Client: The target is the chaperone NapD from Burkholderiales. Its site is largely a sheet of strands where greasy side chains lie among glutamates and other polar groups. How does a helical minibinder cover such a surface, when burying an unpartnered charge is costly?

The target sequence: MSSSGALLQCTQKTIESNALNISSAIVYAKSDREPDLREQLLQVQGVEVHASTEDGKIIVTIEAENDRDAIDTYEAIGRLDGVLNVAMIFQQTESHPDQELVKCK

The starting binder, 85 residues long: MAEVVRELVRELERNGFYGYAQILISLRNAIRRNGIAITRRQLAGVLLKVLRRARRPYRHARRMRRAWPRLMRIMRRHLGDVLPQ

Here is the predicted structure of the unmutated complex.
Amino acid sequence: MSSSGALLQCTQKTIESNALNISSAIVYAKSDREPDLREQLLQVQGVEVHASTEDGKIIVTIEAENDRDAIDTYEAIGRLDGVLNVAMIFQQTESHPDQELVKCK
Amino acid sequence: MAEVVRELVRELERNGFYGYAQILISLRNAIRRNGIAITRRQLAGVLLKVLRRARRPYRHARRMRRAWPRLMRIMRRHLGDVLPQ
């Protein structure tokens, strides 16, 4: 859309920003369900599995475009068969994008 | 475990990645608070995944190009024996 070089430089600073809604949780699973649950979690949009333990604790991050999508994802995880509990580690609604919004108008 | 996270957090904050620094702090605190028995190998894995996730949207930014080698040096210093190849 933007064809101006000066405008491209301004937008280039803003595009260094990324997802603003990042959260993480520990998913507590029945230990016999942990392998299947780990694969199901990988299919949930915005969810990434970072570690799992043999006792059924699965550490995930949840990336979303907004709070509504983040909540929907959190609830979807809780509804998966074999999930005993989902404990929030953090919810970062104020990402720290290290960008300056440069107004080129 | 506490030392590697502290050093990673310091380096992230130094380069302006405050959100990801907070993620690492919260992760460490949750592991401790919940009594999660995480191995050094598992710790290295989750830290590396978080750092690579943080790099993705900033891979062309000057500050990430500066920070990344230092973050990896910290990872190798503390967890090099268990890092995946």

Consultant: We can compare each variant with the running best. The structures, and every verdict on whether binding improves, weakens or holds, are computed rather than measured.

Client: What does Arg53Phe do, in the binder's third helix?

Consultant: It comes out far ahead in the prediction and becomes the running best. Arginine forms a salt bridge with target Glu63, whereas phenylalanine lies against target Leu20, Asn21, Ile22, Glu63 and Glu94. The binder also shifts, bringing its Tyr20 and Ile23 against target Gln92, with Tyr20 hydrogen bonding to target Glu94. Covering this partly greasy patch seems worth more than the charge pair.

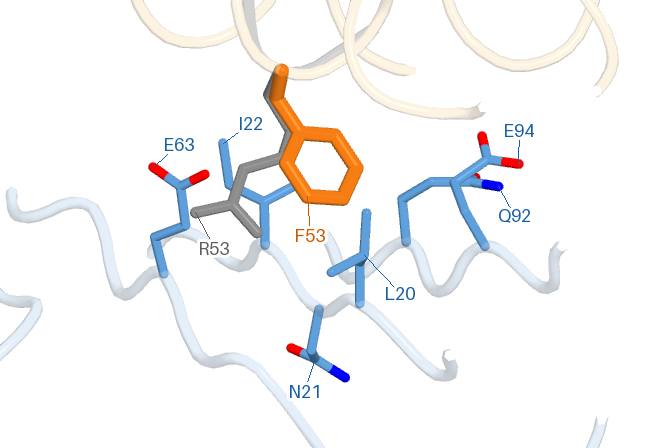
Arg53Phe, with the old binder overlaid on the new pose, shows the old side chain in gray, the new in orange, and target residues including Leu20, Ile22 and Glu63 in blue. Each close-up shows one of several predicted models, with close polar atoms joined by dashes; the text follows the consensus of the predictions, so the two can differ.

Client: And Ile23Met with Asn34His, both in the second helix?

Consultant: The pair comes out behind. Methionine touches target Phe90 and Gln92, as isoleucine does. Histidine retains asparagine's contacts with target Ile26, Tyr28 and Lys57 and adds packing against Tyr28. These contacts don't explain the setback, and neither mutation can be singled out.

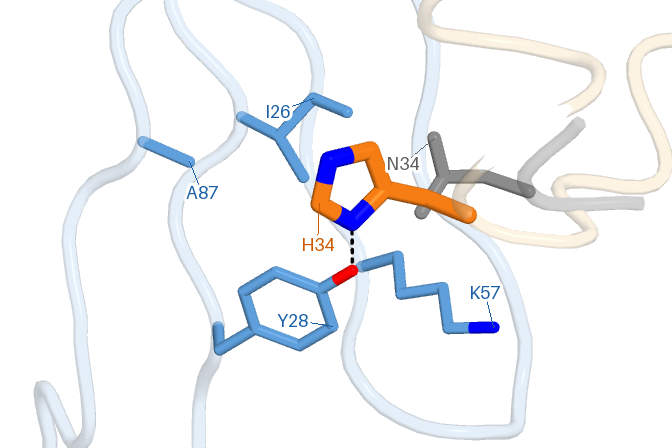
Asn34His is shown near target Ile26, Tyr28 and Lys57.

Client: What about Leu27Met in the second helix, with Arg56Glu in a loop?

Consultant: This variant falls far behind, and the prediction cannot place it reliably on the target. In the running best, Leu27 rests on target Ile89, while Arg56 touches target Leu20 and pairs with Glu63 and Glu65. Those acids plausibly repel a glutamate, though the methionine may contribute.

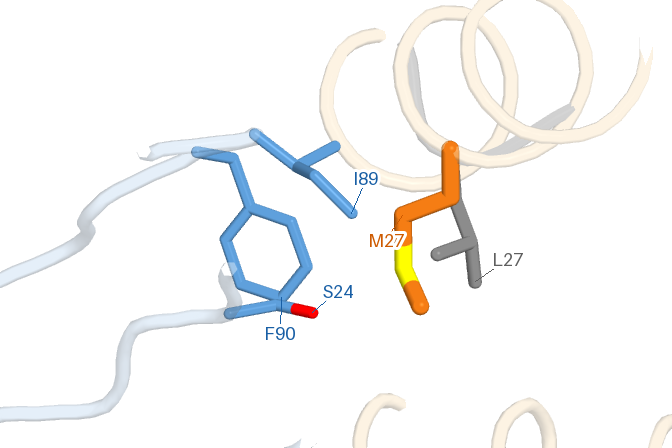
Leu27Met is overlaid on the earlier pose beside target Ser24, Ile89 and Phe90.

Client: How does the loop mutation Arg59Lys fare?

Consultant: It comes out level, so arginine stays. Arginine only grazes target Ser95 and Pro97, while lysine forms a salt bridge with target Glu94. That pairing may barely repay the cost of shedding water.

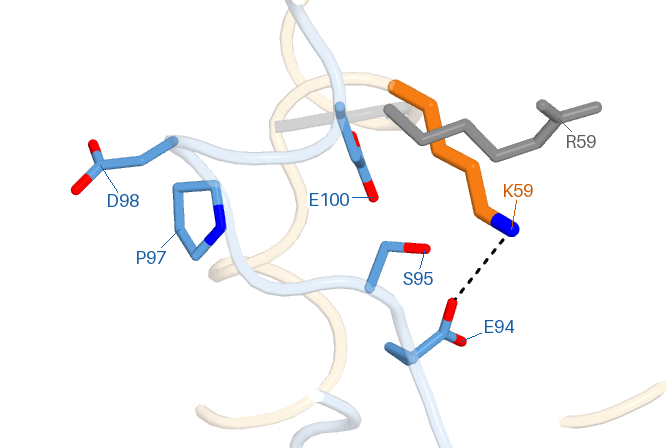
Arg59Lys appears with target Glu94, Ser95 and Pro97.

Client: And Gly45Thr, in the third helix?

Consultant: The prediction puts it behind. Glycine scarcely reaches target His50, and threonine hydrogen bonds to it. The added bond doesn't explain the loss, though threonine's branched side chain may sit awkwardly in this helix.

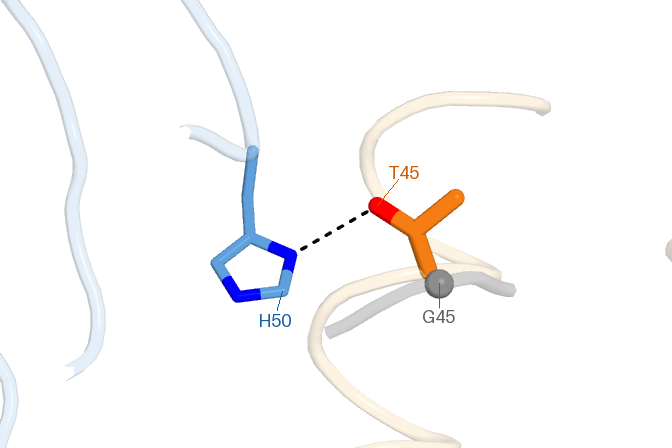
Gly45Thr is shown beside target His50.

Client: What happens with Gln42Glu and Val46Leu, in that same helix?

Consultant: Together they come out ahead, and both join the running best. Their partners are unchanged: binder position 42 meets target His50 and Ala51, and position 46 meets His50. Leucine may fit more snugly or favor the helix, and glutamate may suit the histidine, but their contributions can't be separated.

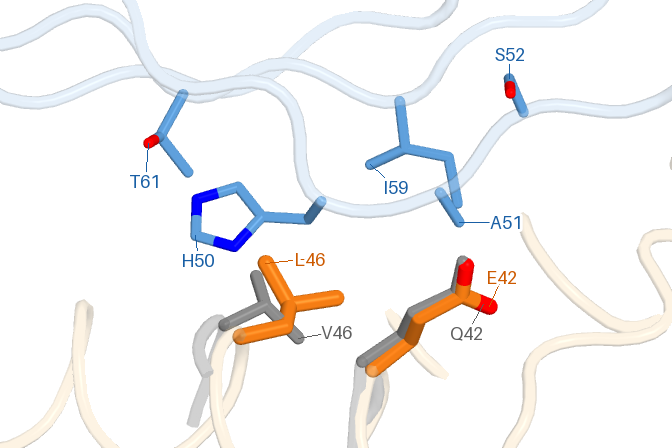
Gln42Glu and Val46Leu appear near target His50 and Ala51.

Client: What about Ile23Ala?

Consultant: Alanine comes out ahead in the prediction and is carried forward. It keeps isoleucine's contact with target Phe90 and gives up Gln92, while binder Ser26 now reaches target Ile89. A smaller side chain probably lets the second helix settle closer to the sheet.

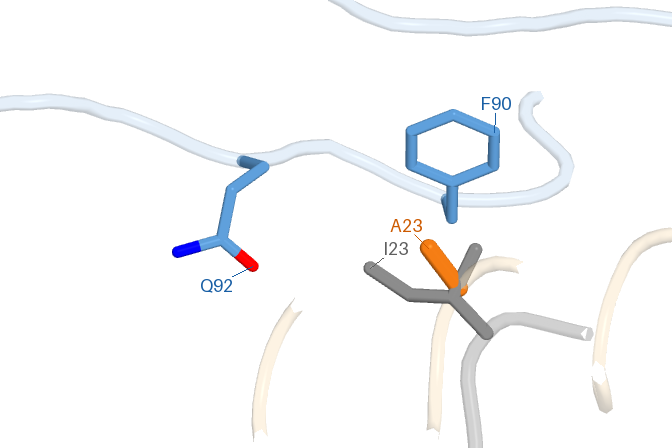
Ile23Ala is shown with target Phe90 and Gln92.

Client: And Ala30Phe in the second helix, with Lys49Asn in the third?

Consultant: That combination lands far behind. Lysine lies along target Ile22, His50 and Thr61 and makes salt bridges to Glu48 and Glu63. The shorter, neutral asparagine hydrogen bonds to target Glu48 and Thr61 but loses both bridges. Phenylalanine adds target Ile26 to alanine's contact with Ile89, yet binder Ser26 loses target Ile89, and binder Asn34 loses target Ile26 and Tyr28. Lost charge and crowding could both matter.

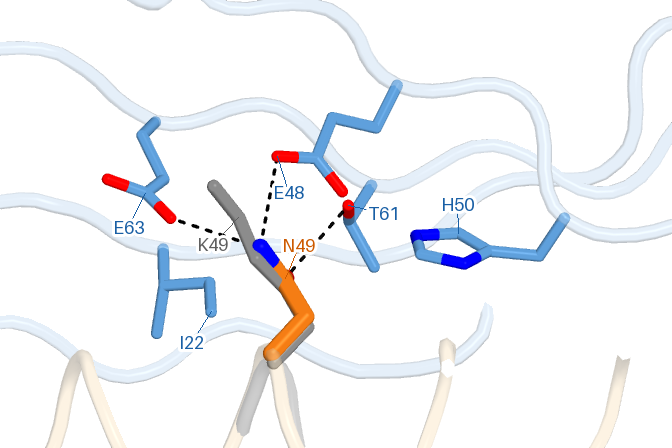
Lys49Asn appears among target Glu48, His50, Thr61 and Glu63.

Client: How does Phe53His compare?

Consultant: It comes out behind. Histidine still meets target Asn21, Ile22 and Glu63, even hydrogen bonding to Glu63, but no longer reaches Leu20 or Glu94. A smaller, more polar ring apparently covers the patch less well.

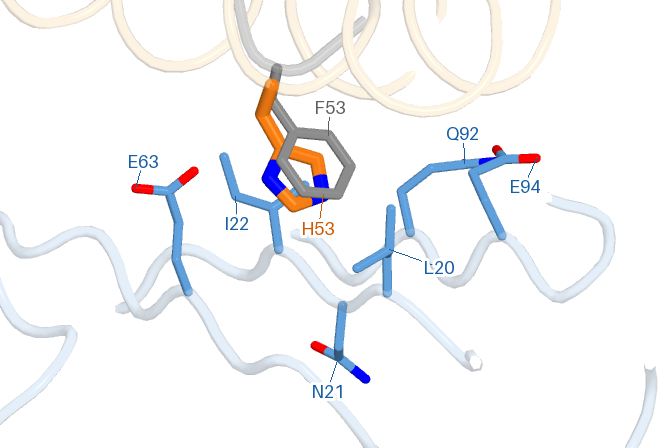
Phe53His is shown with target Leu20, Ile22, Glu63 and Glu94.

Client: What does Ala30Val do?

Consultant: It draws level in the prediction, and alanine stays. Valine keeps target Ile89 and adds Ile26, while binder Gly19 and Tyr58 gain hydrogen bonds to target Gln92 and Glu94, respectively. However, binder Ile31 loses target Ile59, so the changes may cancel.

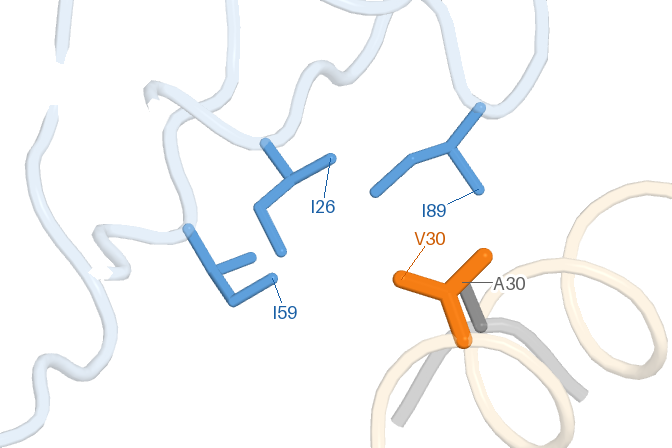
Ala30Val appears beside target Ile26, Ile59 and Ile89.

Client: And Gly45Tyr together with Arg59Leu?

Consultant: The result is about even, and neither is kept. Tyrosine, like glycine, only brushes target His50. Leucine gives up arginine's contact with target Pro97 and finds no lasting partner. Neither position seems to carry much of the interface.

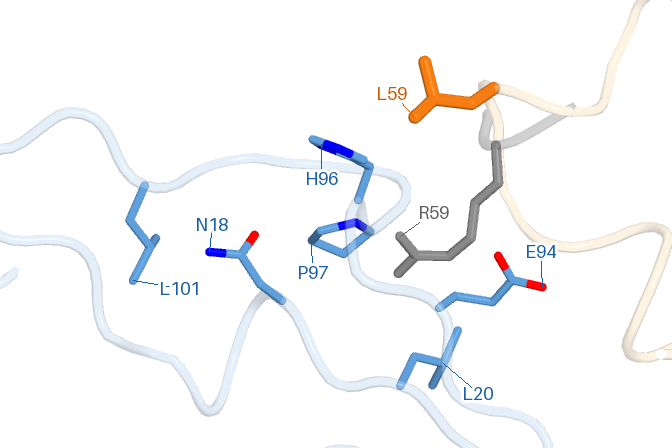
Arg59Leu is shown with target Glu94, His96 and Pro97.

Client: What about Lys49Arg?

Consultant: It comes out neither ahead nor behind, so lysine remains. Arginine preserves the salt bridges to target Glu48 and Glu63 but loses Ile22, while binder Arg56 gains a bridge to target Glu65. Either long, positive side chain appears to serve.

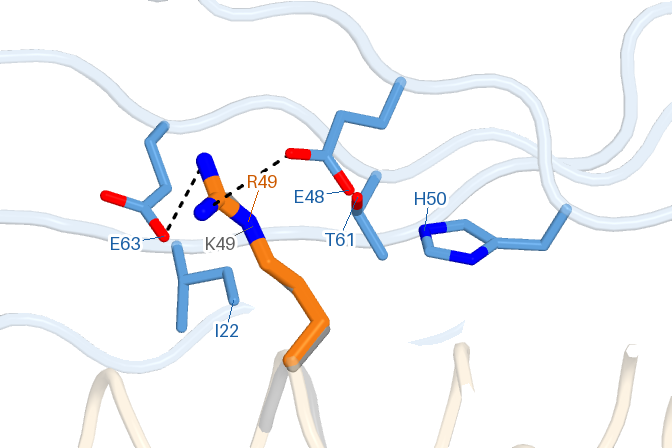
Lys49Arg appears with target Ile22, Glu48 and Glu63.

Client: And Phe53Lys?

Consultant: The prediction leaves it far behind. Lysine touches target Ile22 and pairs with Glu63, but abandons Leu20, Asn21 and Glu94. Binder Lys49 also loses target Ile22, and a new hydrogen bond from binder Tyr58 to target Glu94 doesn't compensate. As with the original arginine, charge seems a poor substitute for the ring's broad face.

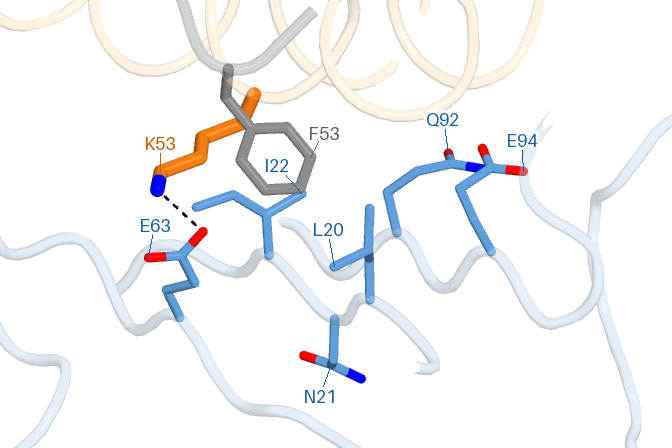
Phe53Lys is shown near target Leu20, Ile22 and Glu63.

Client: How does Ala23Leu fare?

Consultant: Leucine comes out far behind. It keeps target Phe90 and reaches Gln92, and binder Arg56 gains a bridge to target Glu65, but binder Ser26 parts from target Ile89. This mirrors Ile23Ala, suggesting that bulk here props the helix away from the sheet.

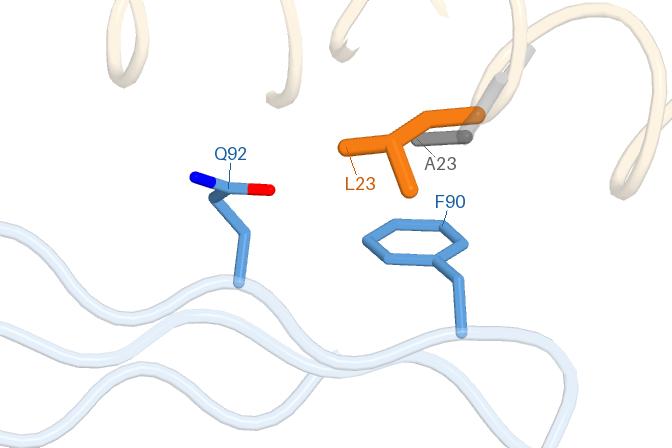
Ala23Leu appears beside target Phe90 and Gln92.

Client: What happens with Leu27Ile?

Consultant: The two roughly tie in the prediction, and leucine stays. Leucine touches target Ile89 and Phe90, while isoleucine touches only Phe90. This position seems to tolerate a differently shaped greasy side chain.

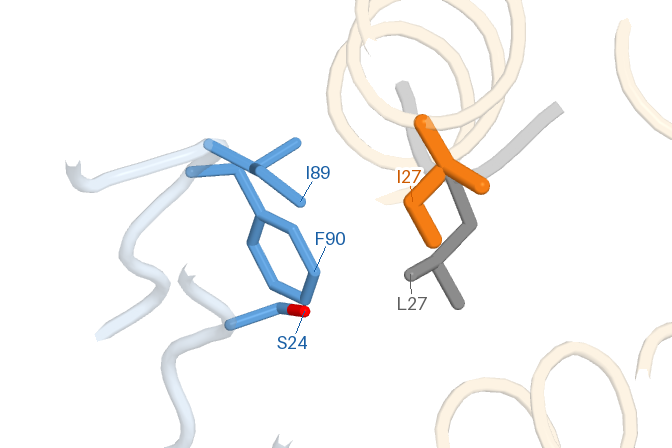
Leu27Ile is shown with target Ser24, Ile89 and Phe90.

Client: And Lys49Glu with Phe53Tyr?

Consultant: They come out far behind. Glutamate forfeits lysine's bridges to target Glu48 and Glu63 and puts a negative charge near Glu63. Tyrosine keeps the ring's contacts except target Glu94, and hydrogen bonds to the backbone of target Asn21 and Ala64. Charge reversal is the likelier cause, but no variant isolates either mutation.

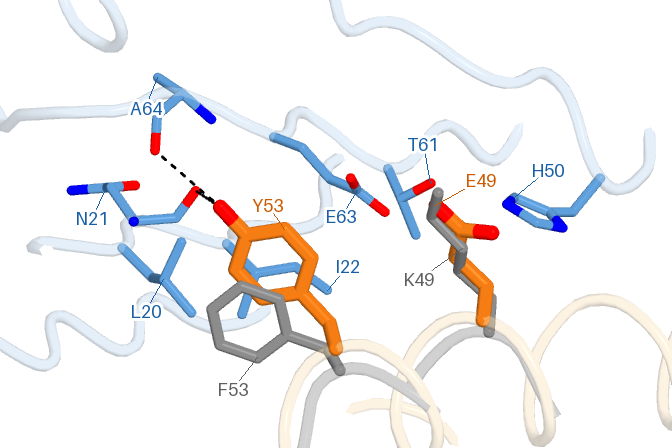
Lys49Glu and Phe53Tyr appear among target Asn21, His50, Glu63 and Ala64.

Client: Which design is best overall?

Consultant: The one carrying Ile23Ala, Gln42Glu, Val46Leu and Arg53Phe. It comes out far ahead of the start in the prediction, with a confidently modelled interface.

Its sequence: MAEVVRELVRELERNGFYGYAQALISLRNAIRRNGIAITRRELAGLLLKVLRFARRPYRHARRMRRAWPRLMRIMRRHLGDVLPQ

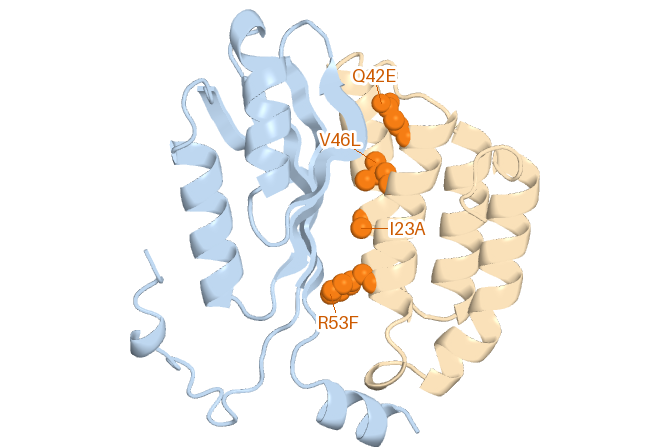
The whole final complex shows the target in pale blue, the binder in pale orange, and side chains that differ from the start as orange spheres.

Client: So what does this target want from a binder?

Consultant: The predictions favor phenylalanine at binder position 53, covering the patch around target Leu20 and Ile22, and lysine or arginine at 49, bridging target Glu48 and Glu63. Binder Arg56 adds positive charge nearby, and binder Glu42 and Leu46 are favored as a pair against target His50.

Along the second helix, they favor a small alanine at 23 against target Phe90, and accept leucine or isoleucine at 27 and alanine or valine at 30. Binder Asn34 supplies a hydrogen bond to target Tyr28.

They argue against bulk at binder position 23, threonine at 45, and histidine or a positive side chain at 53. Less certainly, because the evidence comes from paired mutations, they discourage removing or reversing the charge at 49, an acid at 56, and a large ring at 30. An extra hydrogen bond or salt bridge is not enough by itself to improve predicted binding, especially when it costs packing.